The target is a putative hemerythrin-like metal-binding protein from Rhodospirillales: MTMIDWNPDFELGDDLIDSQHRQLLDLANFLIDAVDQHKEEQILKQAFDALLLYTQQHFKDEELLFEQRGCSKLEEHRKQHHVLEGEVRALWREDLLGFVDEMGQTLETWVLNRLIPHMTGEDQEAHVACRYI

The starting binder is an antibody Fv: VH: EVKLQESGAELVKPGASVKLSCKASGYTITSHQLDWVKQRPGQGLEWIGNINTKSNKLNYNEKFKNKATLTVDTSSSTAYMQLSSLTSDDSAVYYCARLLVTGSDDDSEYDGFWGQGTSVTVSS VL: DIVMTQSQKFMSTSVGDRVSITCKASQNVRHFLSWYQQKPGKSPKPLIYWADRRYTGVPDRFTGSRSGTDFTLTISNVQSEDLADYFCEQDYSLPITFGAGTKLELK

Predicted complex (target, then binder):
């Protein structure tokens, strides 16, 4: 899979959120590189830990920011975060139980098809719907 | 409505075997894994193992590897656990559980989908 | 096996109090810790996943926290319906293991 470059169009104009989005993109690219080099098995637990920690912290910070700004899409965004957390927890449990072959590729696919689109599309749409400042 | 309906209480003799059932309704049984858990009074919960209901792949706690056999019959939406060579230490309540809900399910509910439990009593 | 230790078997409380139930892992389990509530004659009900995330529908008075291998379930403003057994569970490493439980009782 191709590495994802930071695009100025991803910027939402909030220093904290943009910094966290850069960190998540760096994590996604780390996983892509490991899968491309066939080294994903060696780093899989570390990738899960990092991904879960960053998404957990980012979701909390983003929900707090949207709450403080009175954003109209806050509850929809919380539901999206809840769904994404459920999905990654299911992947972790399947990895723990050894039920998925090629879990590194599966995790990469989830990051690219679920998490990154949430960051670059749905977060941007929700942020624009904040009514103040 | 998701339910895990477990079979009724069992009174069995030492050395016998028993086969417990767990019938899934309200969802497709192959869409989720199933765990089995033992609970004795005063000893808390013990994880017995897990079955992938689509692939039939299994994990057992080593403590139960020679005690429990997990199977699933997808045509009847029923999972089974057979306990063999029963002793008084096997007297317990046994739960089947669906612990994880995928992100495509109802966002408003994560209540554990545990069966009601099956009491097994091994007579002395 | 990772041992999950709940050192207090019983805790006495009053309605309206704040209580903290502790669980200690024998090894680092990172944040892969869940809390369950179990009432007499009932199956366990999940409350908390990943150390500090509430399941949907769980009241805000239930909070989870982590400090290293020490995990805490805090119940603020205890209600009579909160009187139950509480268990921790780790799913970082196989076998999955549970704490022995803490029973919350009225004074």
């Amino acid at each position: 899979m191709t590495m994802i470059d930071w695009n100025p169009d991803f910027e939402l104009g909030d220093d904290l959120i943009d910094s966290q989005h850069r960190q998540l993109l760096d994590l996604a690219n780390f996983l892509i590189d490991a899968v491309d080099q066939h080294k994903e098995e060696q780093i899989l637990k570390q990738a899960f830990d990092a991904l879960l920690l960053y998404t957990q912290q980012h979701f909390k910070d983003e929900e707090l920011l949207f709450e403080q700004r009175g954003c109209s899409k806050l509850e929809e965004h919380r539901k999206q975060h809840h769904v994404l957390e459920g999905e990654v927890r299911a992947l972790w449990r399947e990895d723990l139980l050894g039920f998925v072959d090629e879990m590194g590729q599966t995790l990469e696919t989830w990051v690219l098809n679920r998490l990154i689109p949430h960051m670059t599309g749905e977060d941007q749409e929700a942020h624009v719907a904040c009514r103040y400042i | 409505e998701v339910k895990l309906q477990e079979s009724g209480a069992e009174l069995v003799k030492p050395g016998a075997s028993v086969k417990l059932s767990c019938k899934a309704s309200g969802y497709t049984i192959t869409s989720h894994q199933l765990d089995w858990v033992k609970q004795r009074p005063g000893q808390g919960l013990e994880w017995i193992g897990n079955i992938n209901t689509k692939s039939n792949k299994l994990n057992y706690n080593e403590k139960f590897k020679n005690k429990a056999t997990l199977t699933v019959d997808t045509s009847s939406s029923t999972a089974y656990m057979q306990l063999s060579s029963l002793t008084s230490d096997d007297s317990a309540v046994y739960y089947c559980a669906r612990l994880l809900v995928t992100g495509s399910d109802d966002d408003s509910e994560y209540d554990g989908f545990w069966g009601q439990g099956t009491s097994v009593t091994v007579s002395s | 096996d990772i041992v999950m230790t709940q050192s207090q078997k019983f805790m006495s409380t009053s309605v309206g109090d704040r209580v903290s139930i502790t669980c200690k892992a024998s090894q680092n389990v990172r944040h892969f810790l869940s809390w369950y509530q179990q009432k007499p004659g009932k199956s366990p009900k999940p409350l908390i996943y990943w150390a500090d995330r509430r399941y949907t529908g769980v009241p805000d008075r239930f909070t989870g926290s982590r400090s290293g291998t020490d995990f805490t379930l805090t119940i603020s403003n205890v209600q009579s319906e909160d009187l139950a057994d509480y268990f921790c569970e780790q799913d970082y490493s196989l076998p999955i293991t549970f704490g022995a439980g803490t029973k919350l009782e009225l004074k």

The site is a mostly helical surface running from target D49 to E63 and from K79 to L97, followed by a loop carrying F99 and D101. At the start, the heavy chain gathers around target L97 and F99, while the light chain covers L52 and W92 and pairs with nearby charges. Binder residues are always marked heavy or light, all others belong to the target, and numbering is sequential along each chain. Nothing here is assayed: every structure and every effect on binding is a model's prediction.

Is F to E at light position 32 likely to make the binder stickier toward the target? No, likely unchanged. The phenylalanine rests against L52 and W92. The glutamate keeps W92, gives up L52 and forms a salt bridge with R89 as the binder shifts. The new charge pair may simply offset the lost packing, and the parent sequence stays as it is.

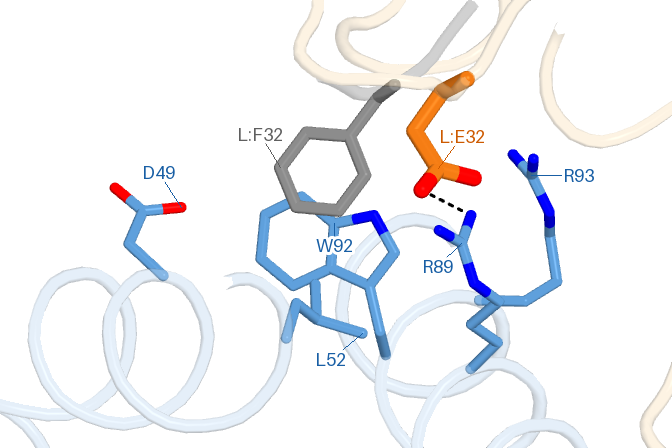
F to E at light position 32, with the old side chain gray, the new one orange, and target L52, R89 and W92 among the residues in blue. Throughout, dashed lines are the polar contacts of just the one model drawn; the description keeps to bonds found in a majority of the models.

What would you expect from N to W at heavy position 52? Expect weaker binding, likely. The asparagine lies against F99, but with tryptophan the model cannot place the binder reliably. Several heavy side chains already surround F99, so there may be no room for a large ring.

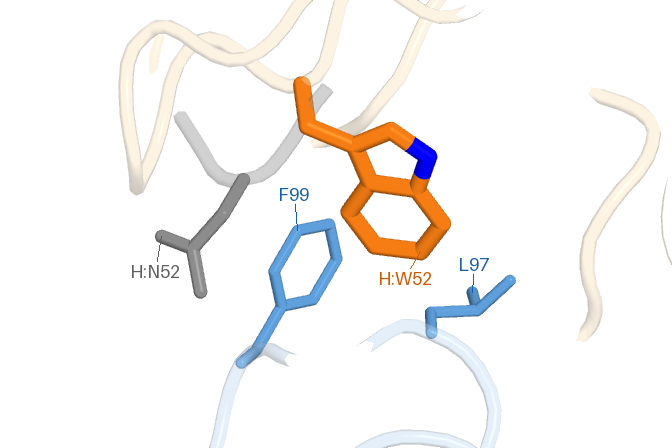
N to W at heavy position 52, with target L97 and F99.

What are Y to F at light position 49 and D to I at light position 91 likely to do to binding? Likely diminish it greatly. Light Y49 leans on R89, and light D91 grazes W92, R93 and L96. The mutant has no dependable binding position. Removing a hydroxyl and a negative charge near arginines could be costly, though neither mutation can be blamed separately.

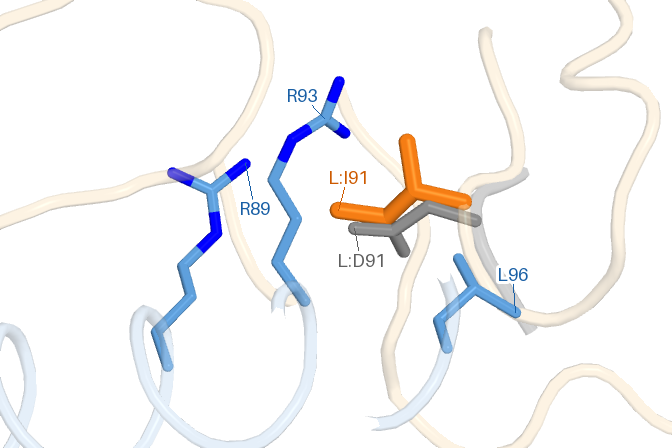
D to I at light position 91, overlaid on the parent's pose, with target R89, R93 and L96.

Are N to R at heavy position 50 and R to I at light position 53 likely to make the binder stickier? No, likely less sticky. Heavy N50 touches L97 and F99, while light R53 pairs with E85 despite sitting near the positive K60. The new arrangement is uncertain, but isoleucine cannot keep that salt bridge, and arginine may suit the hydrophobic patch poorly.

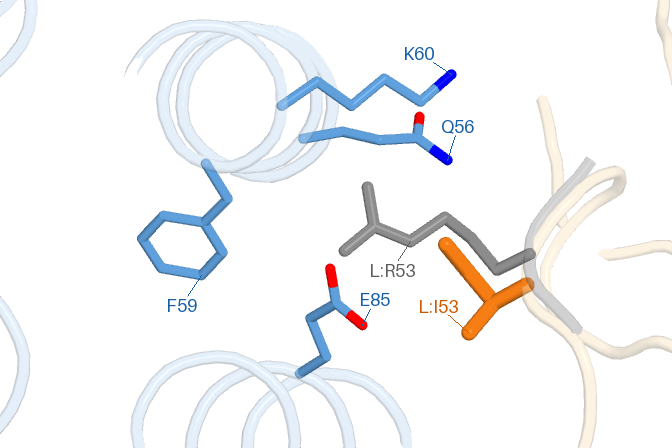
R to I at light position 53, overlaid on the parent's pose, with target Q56, K60 and E85.

What would you expect from I to L at heavy position 51? Expect roughly unchanged binding. The isoleucine only brushes F99, and the leucine makes no lasting contact. A conservative swap at the margin seems to matter little, and it is not kept.

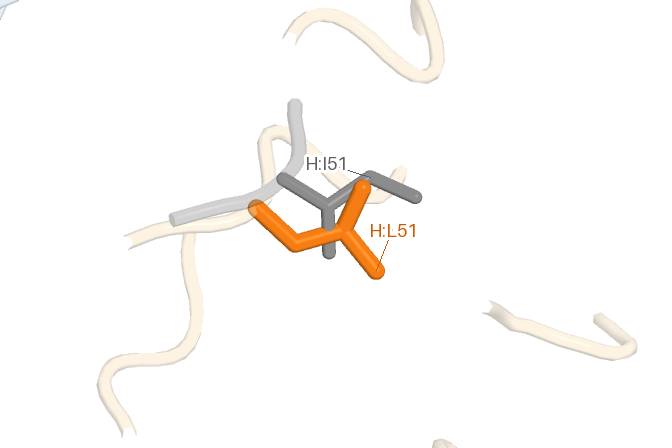
I to L at heavy position 51, with no target residue close enough to draw.

Take N to F at heavy position 52, L to V at heavy 58, G to S at heavy 103 and R to K at light 30: what are they likely to do to binding? Likely diminish it sharply. Heavy L58 and G103 hardly reach the target, whereas heavy N52 meets F99 and light R30 pairs with D49. No convincing complex emerges. Another aromatic at heavy 52 is a plausible culprit, but any of the four could contribute.

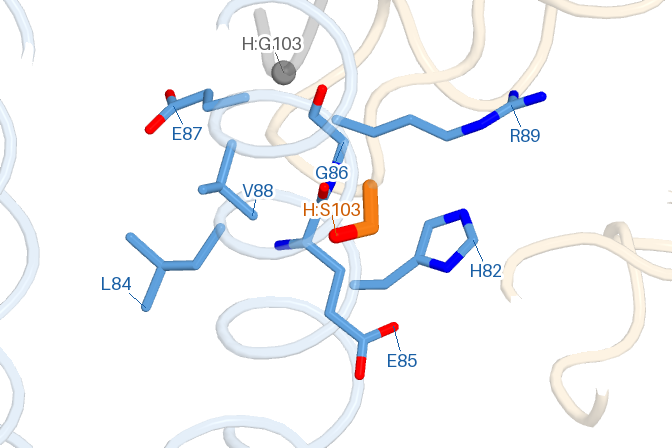
G to S at heavy position 103, overlaid on the parent's pose, with target H82, G86 and E87.

Are F to V at light position 32 and L to S at light position 94 likely to make the binder stickier? Yes, likely stickier. Light V32 leaves W92 and only skims L52 and R89, while light S94 keeps L96 but releases L97. Elsewhere, hydrogen bonds appear from heavy N52 to E94 and from light Y92 to D49, and light R53 no longer sits close to K60. Smaller side chains may let the surrounding interface settle better. Both mutations enter the parent sequence.

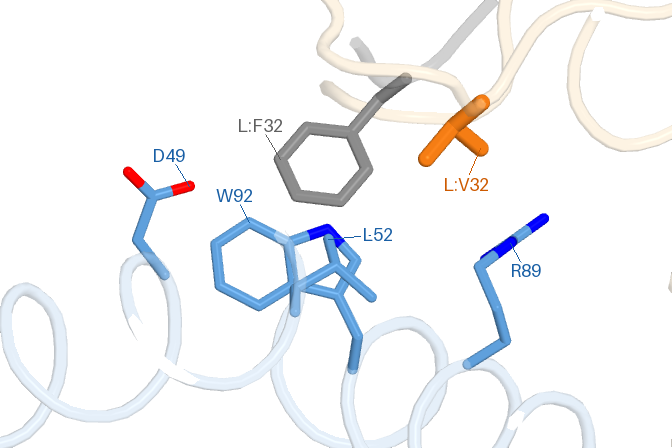
F to V at light position 32, with target L52, R89 and W92.

What would you expect from Q to H at heavy position 33 with N to V at heavy position 52? Expect weaker binding, likely. In the parent, both amides hydrogen-bond to E94 and press against F99. The mutant cannot be positioned with confidence, so we can only infer that a ring and a branched hydrophobe, taken together, fit this partly polar spot less well.

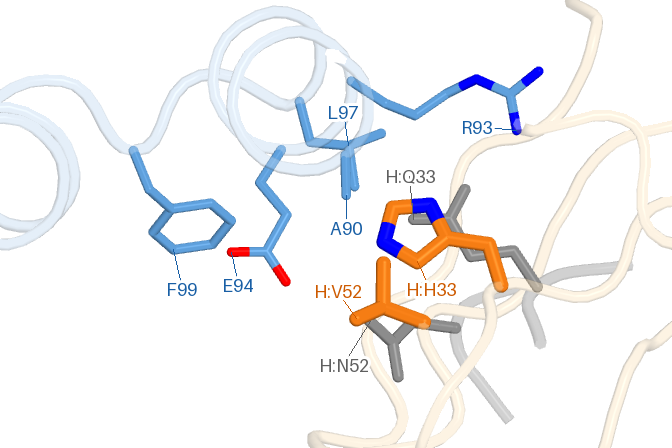
Q to H at heavy position 33 and N to V at heavy position 52, with target E94 and F99.

What's K to L at heavy position 57 likely to do to binding? Likely diminish it greatly. The lysine lies along F99, hydrogen-bonds to its backbone and forms a salt bridge with D101. With leucine, the model finds no settled fit. Leucine supplies hydrocarbon but neither polar interaction, which suggests that the charged tip matters here.

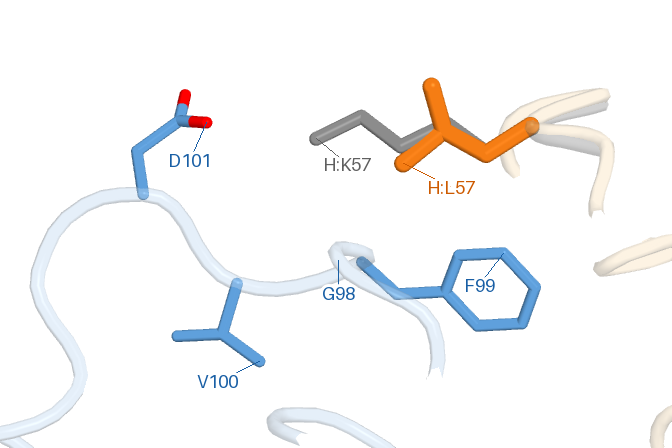
K to L at heavy position 57, overlaid on the parent's pose, with target F99 and D101.

Are Q to Y at heavy position 33, G to E at heavy 103, Y to L at light 49 and D to N at light 91 likely to make the binder stickier? No, likely far less sticky. In the parent, heavy Q33 bonds to E94, heavy G103 skirts the helix around V83, light Y49 touches H82, and light D91 now pairs with R89 and R93. The mutant's placement is unresolved. Neutralizing the aspartate may hurt, but the causes cannot be separated.

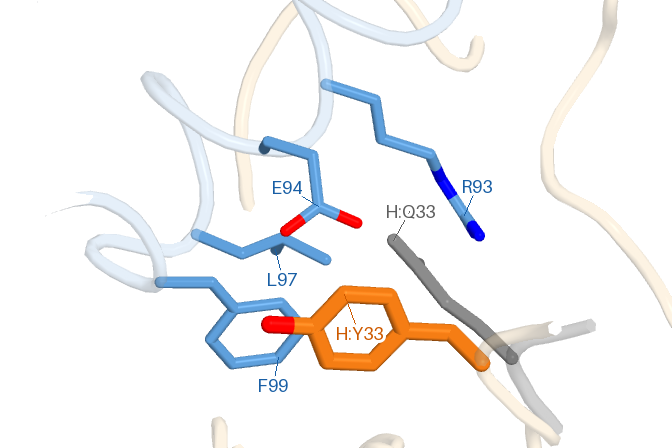
Q to Y at heavy position 33, overlaid on the parent's pose, with target R93, E94 and F99.

What would you expect from H to Y at heavy position 32? Expect much stronger binding, probably. Neither residue holds a steady contact with the target. Elsewhere, the backbone of heavy V101 gains a hydrogen bond to R89 and light Y49 meets E85, while heavy Q33 and N52 lose their bonds to E94. The contacts do not readily explain so large a gain, although tyrosine might reshape the neighbouring loops. This mutant becomes the parent sequence.

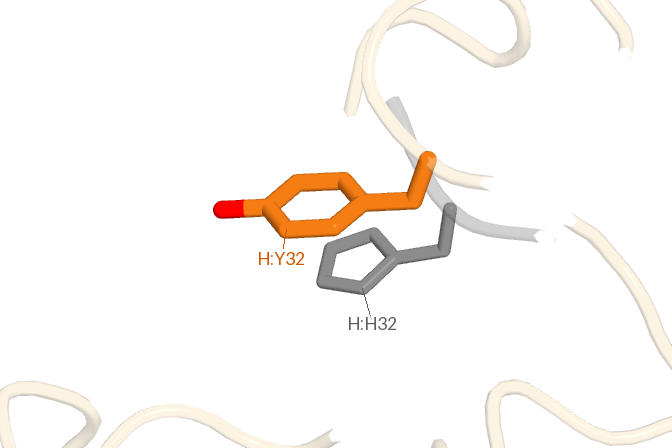
H to Y at heavy position 32, with no target residue close enough to draw.

What are L to T at heavy position 58, H to K at light 31, Y to F at light 92 and S to L at light 94 likely to do to binding? Likely diminish it severely. Heavy L58 is at the fringe of F99 and light S94 touches L96, while light H31 hydrogen-bonds to Q56 and light Y92 to D49. No trustworthy structure results. Phenylalanine lacks the hydroxyl for D49, and leucine restores bulk removed earlier, so several costs may add up.

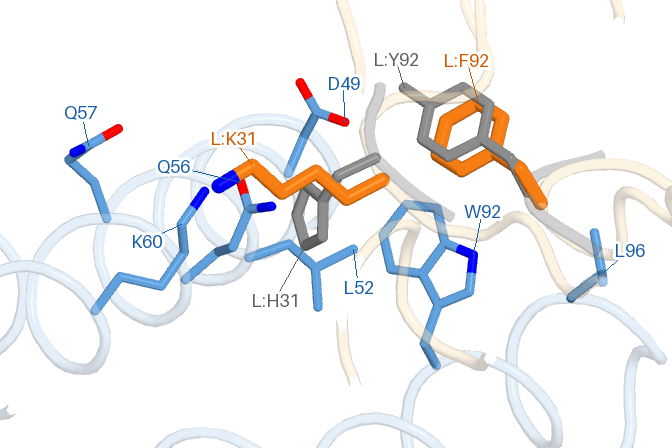
H to K at light position 31 and Y to F at light position 92, overlaid on the parent's pose, with target D49, Q56 and W92.

Is D to Y at light position 91 likely to make the binder stickier? No, likely much less sticky. The salt bridge to R93 disappears, and the binder shifts, with the tyrosine hydrogen-bonding to Q46 instead. Heavy L100 loses R93, and the bonds from heavy V101 to R89 and light H31 to Q56 also go. The small, charged aspartate appears to help hold the wider interface in register.

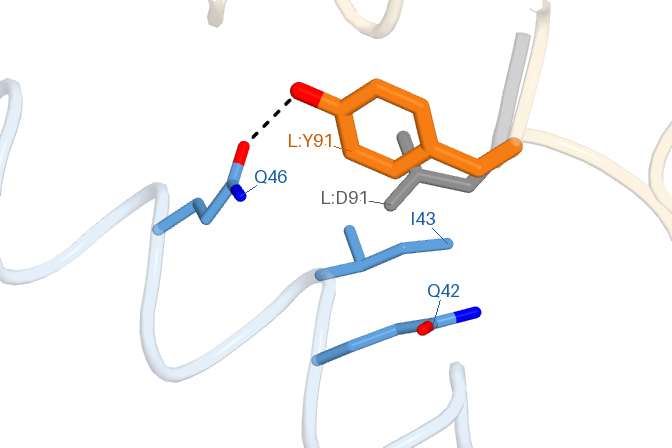
D to Y at light position 91, with the old binder overlaid on the new pose beside target Q42, I43 and Q46.

What would you expect from four heavy mutations, I to L at position 29, S to L at 55, T to S at 102 and Y to S at 110? Expect stronger binding, probably. Heavy L55 reaches F99, where serine made no steady contact. Heavy S102 hydrogen-bonds to the backbone of H82, whereas threonine merely brushed R89. Heavy positions 29 and 110 have no stable contact in either parent or mutant. The new contacts plausibly explain the gain, though none is tested alone, and all four mutations join the parent sequence.

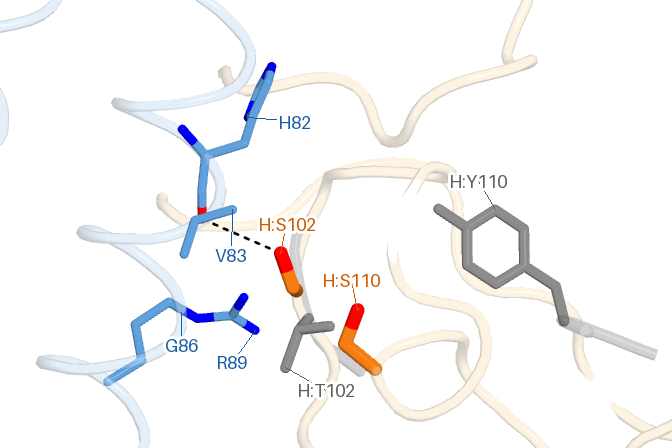
T to S at heavy position 102 and Y to S at heavy position 110, with target H82 and R89.

What are Y to R at light position 49 and D to Y at light position 52 likely to do to binding? Likely diminish it greatly. Light Y49 by now hydrogen-bonds to H82 and E85 and lies against R89, while light D52 pairs with K60. The model reaches no firm arrangement for the mutant. Putting a positive charge near R89 while removing the partner of K60 probably upsets the charge match.

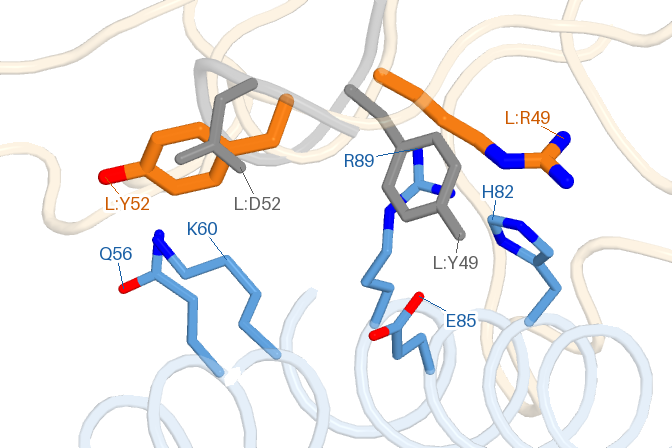
Y to R at light position 49 and D to Y at light position 52, overlaid on the parent's pose, with target K60, H82, E85 and R89.

The best design, predicted to bind far better than the start, carries heavy L29, Y32, L55, S102 and S110 with light V32 and S94: VH: EVKLQESGAELVKPGASVKLSCKASGYTLTSYQLDWVKQRPGQGLEWIGNINTKLNKLNYNEKFKNKATLTVDTSSSTAYMQLSSLTSDDSAVYYCARLLVSGSDDDSESDGFWGQGTSVTVSS VL: DIVMTQSQKFMSTSVGDRVSITCKASQNVRHVLSWYQQKPGKSPKPLIYWADRRYTGVPDRFTGSRSGTDFTLTISNVQSEDLADYFCEQDYSSPITFGAGTKLELK

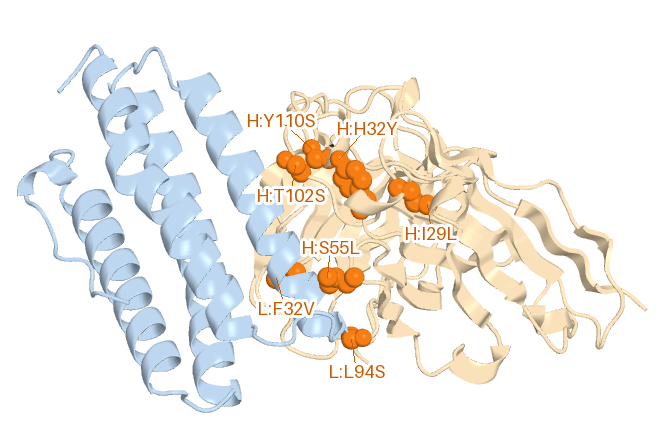
The whole final complex, with the target pale blue, the binder pale orange and the side chains that differ from the start as orange spheres.

So what does this target want from a binder? Around L97 and F99, the predictions favor close packing by the amides of heavy Q33, N50, N52 and N59, with leucine at heavy 55 and a lysine at heavy 57 that reaches D101. Along the helices they favor matched charges: heavy D35 and light D91 for R93, light D52 for K60, light R30 for D49, and light R53 for E63 and E85. Light Y49, W50 and Y92 supply aromatic packing, with the tyrosines adding hydrogen bonds.

The predictions also favor tyrosine at heavy 32, away from direct contact, and, in the combinations tried, smaller side chains at light 32, light 94 and heavy 102. They argue against a large aromatic at heavy 52, against trading the charges at heavy 57 or light 91 for hydrophobic bulk, and, less directly, against replacing light Y49.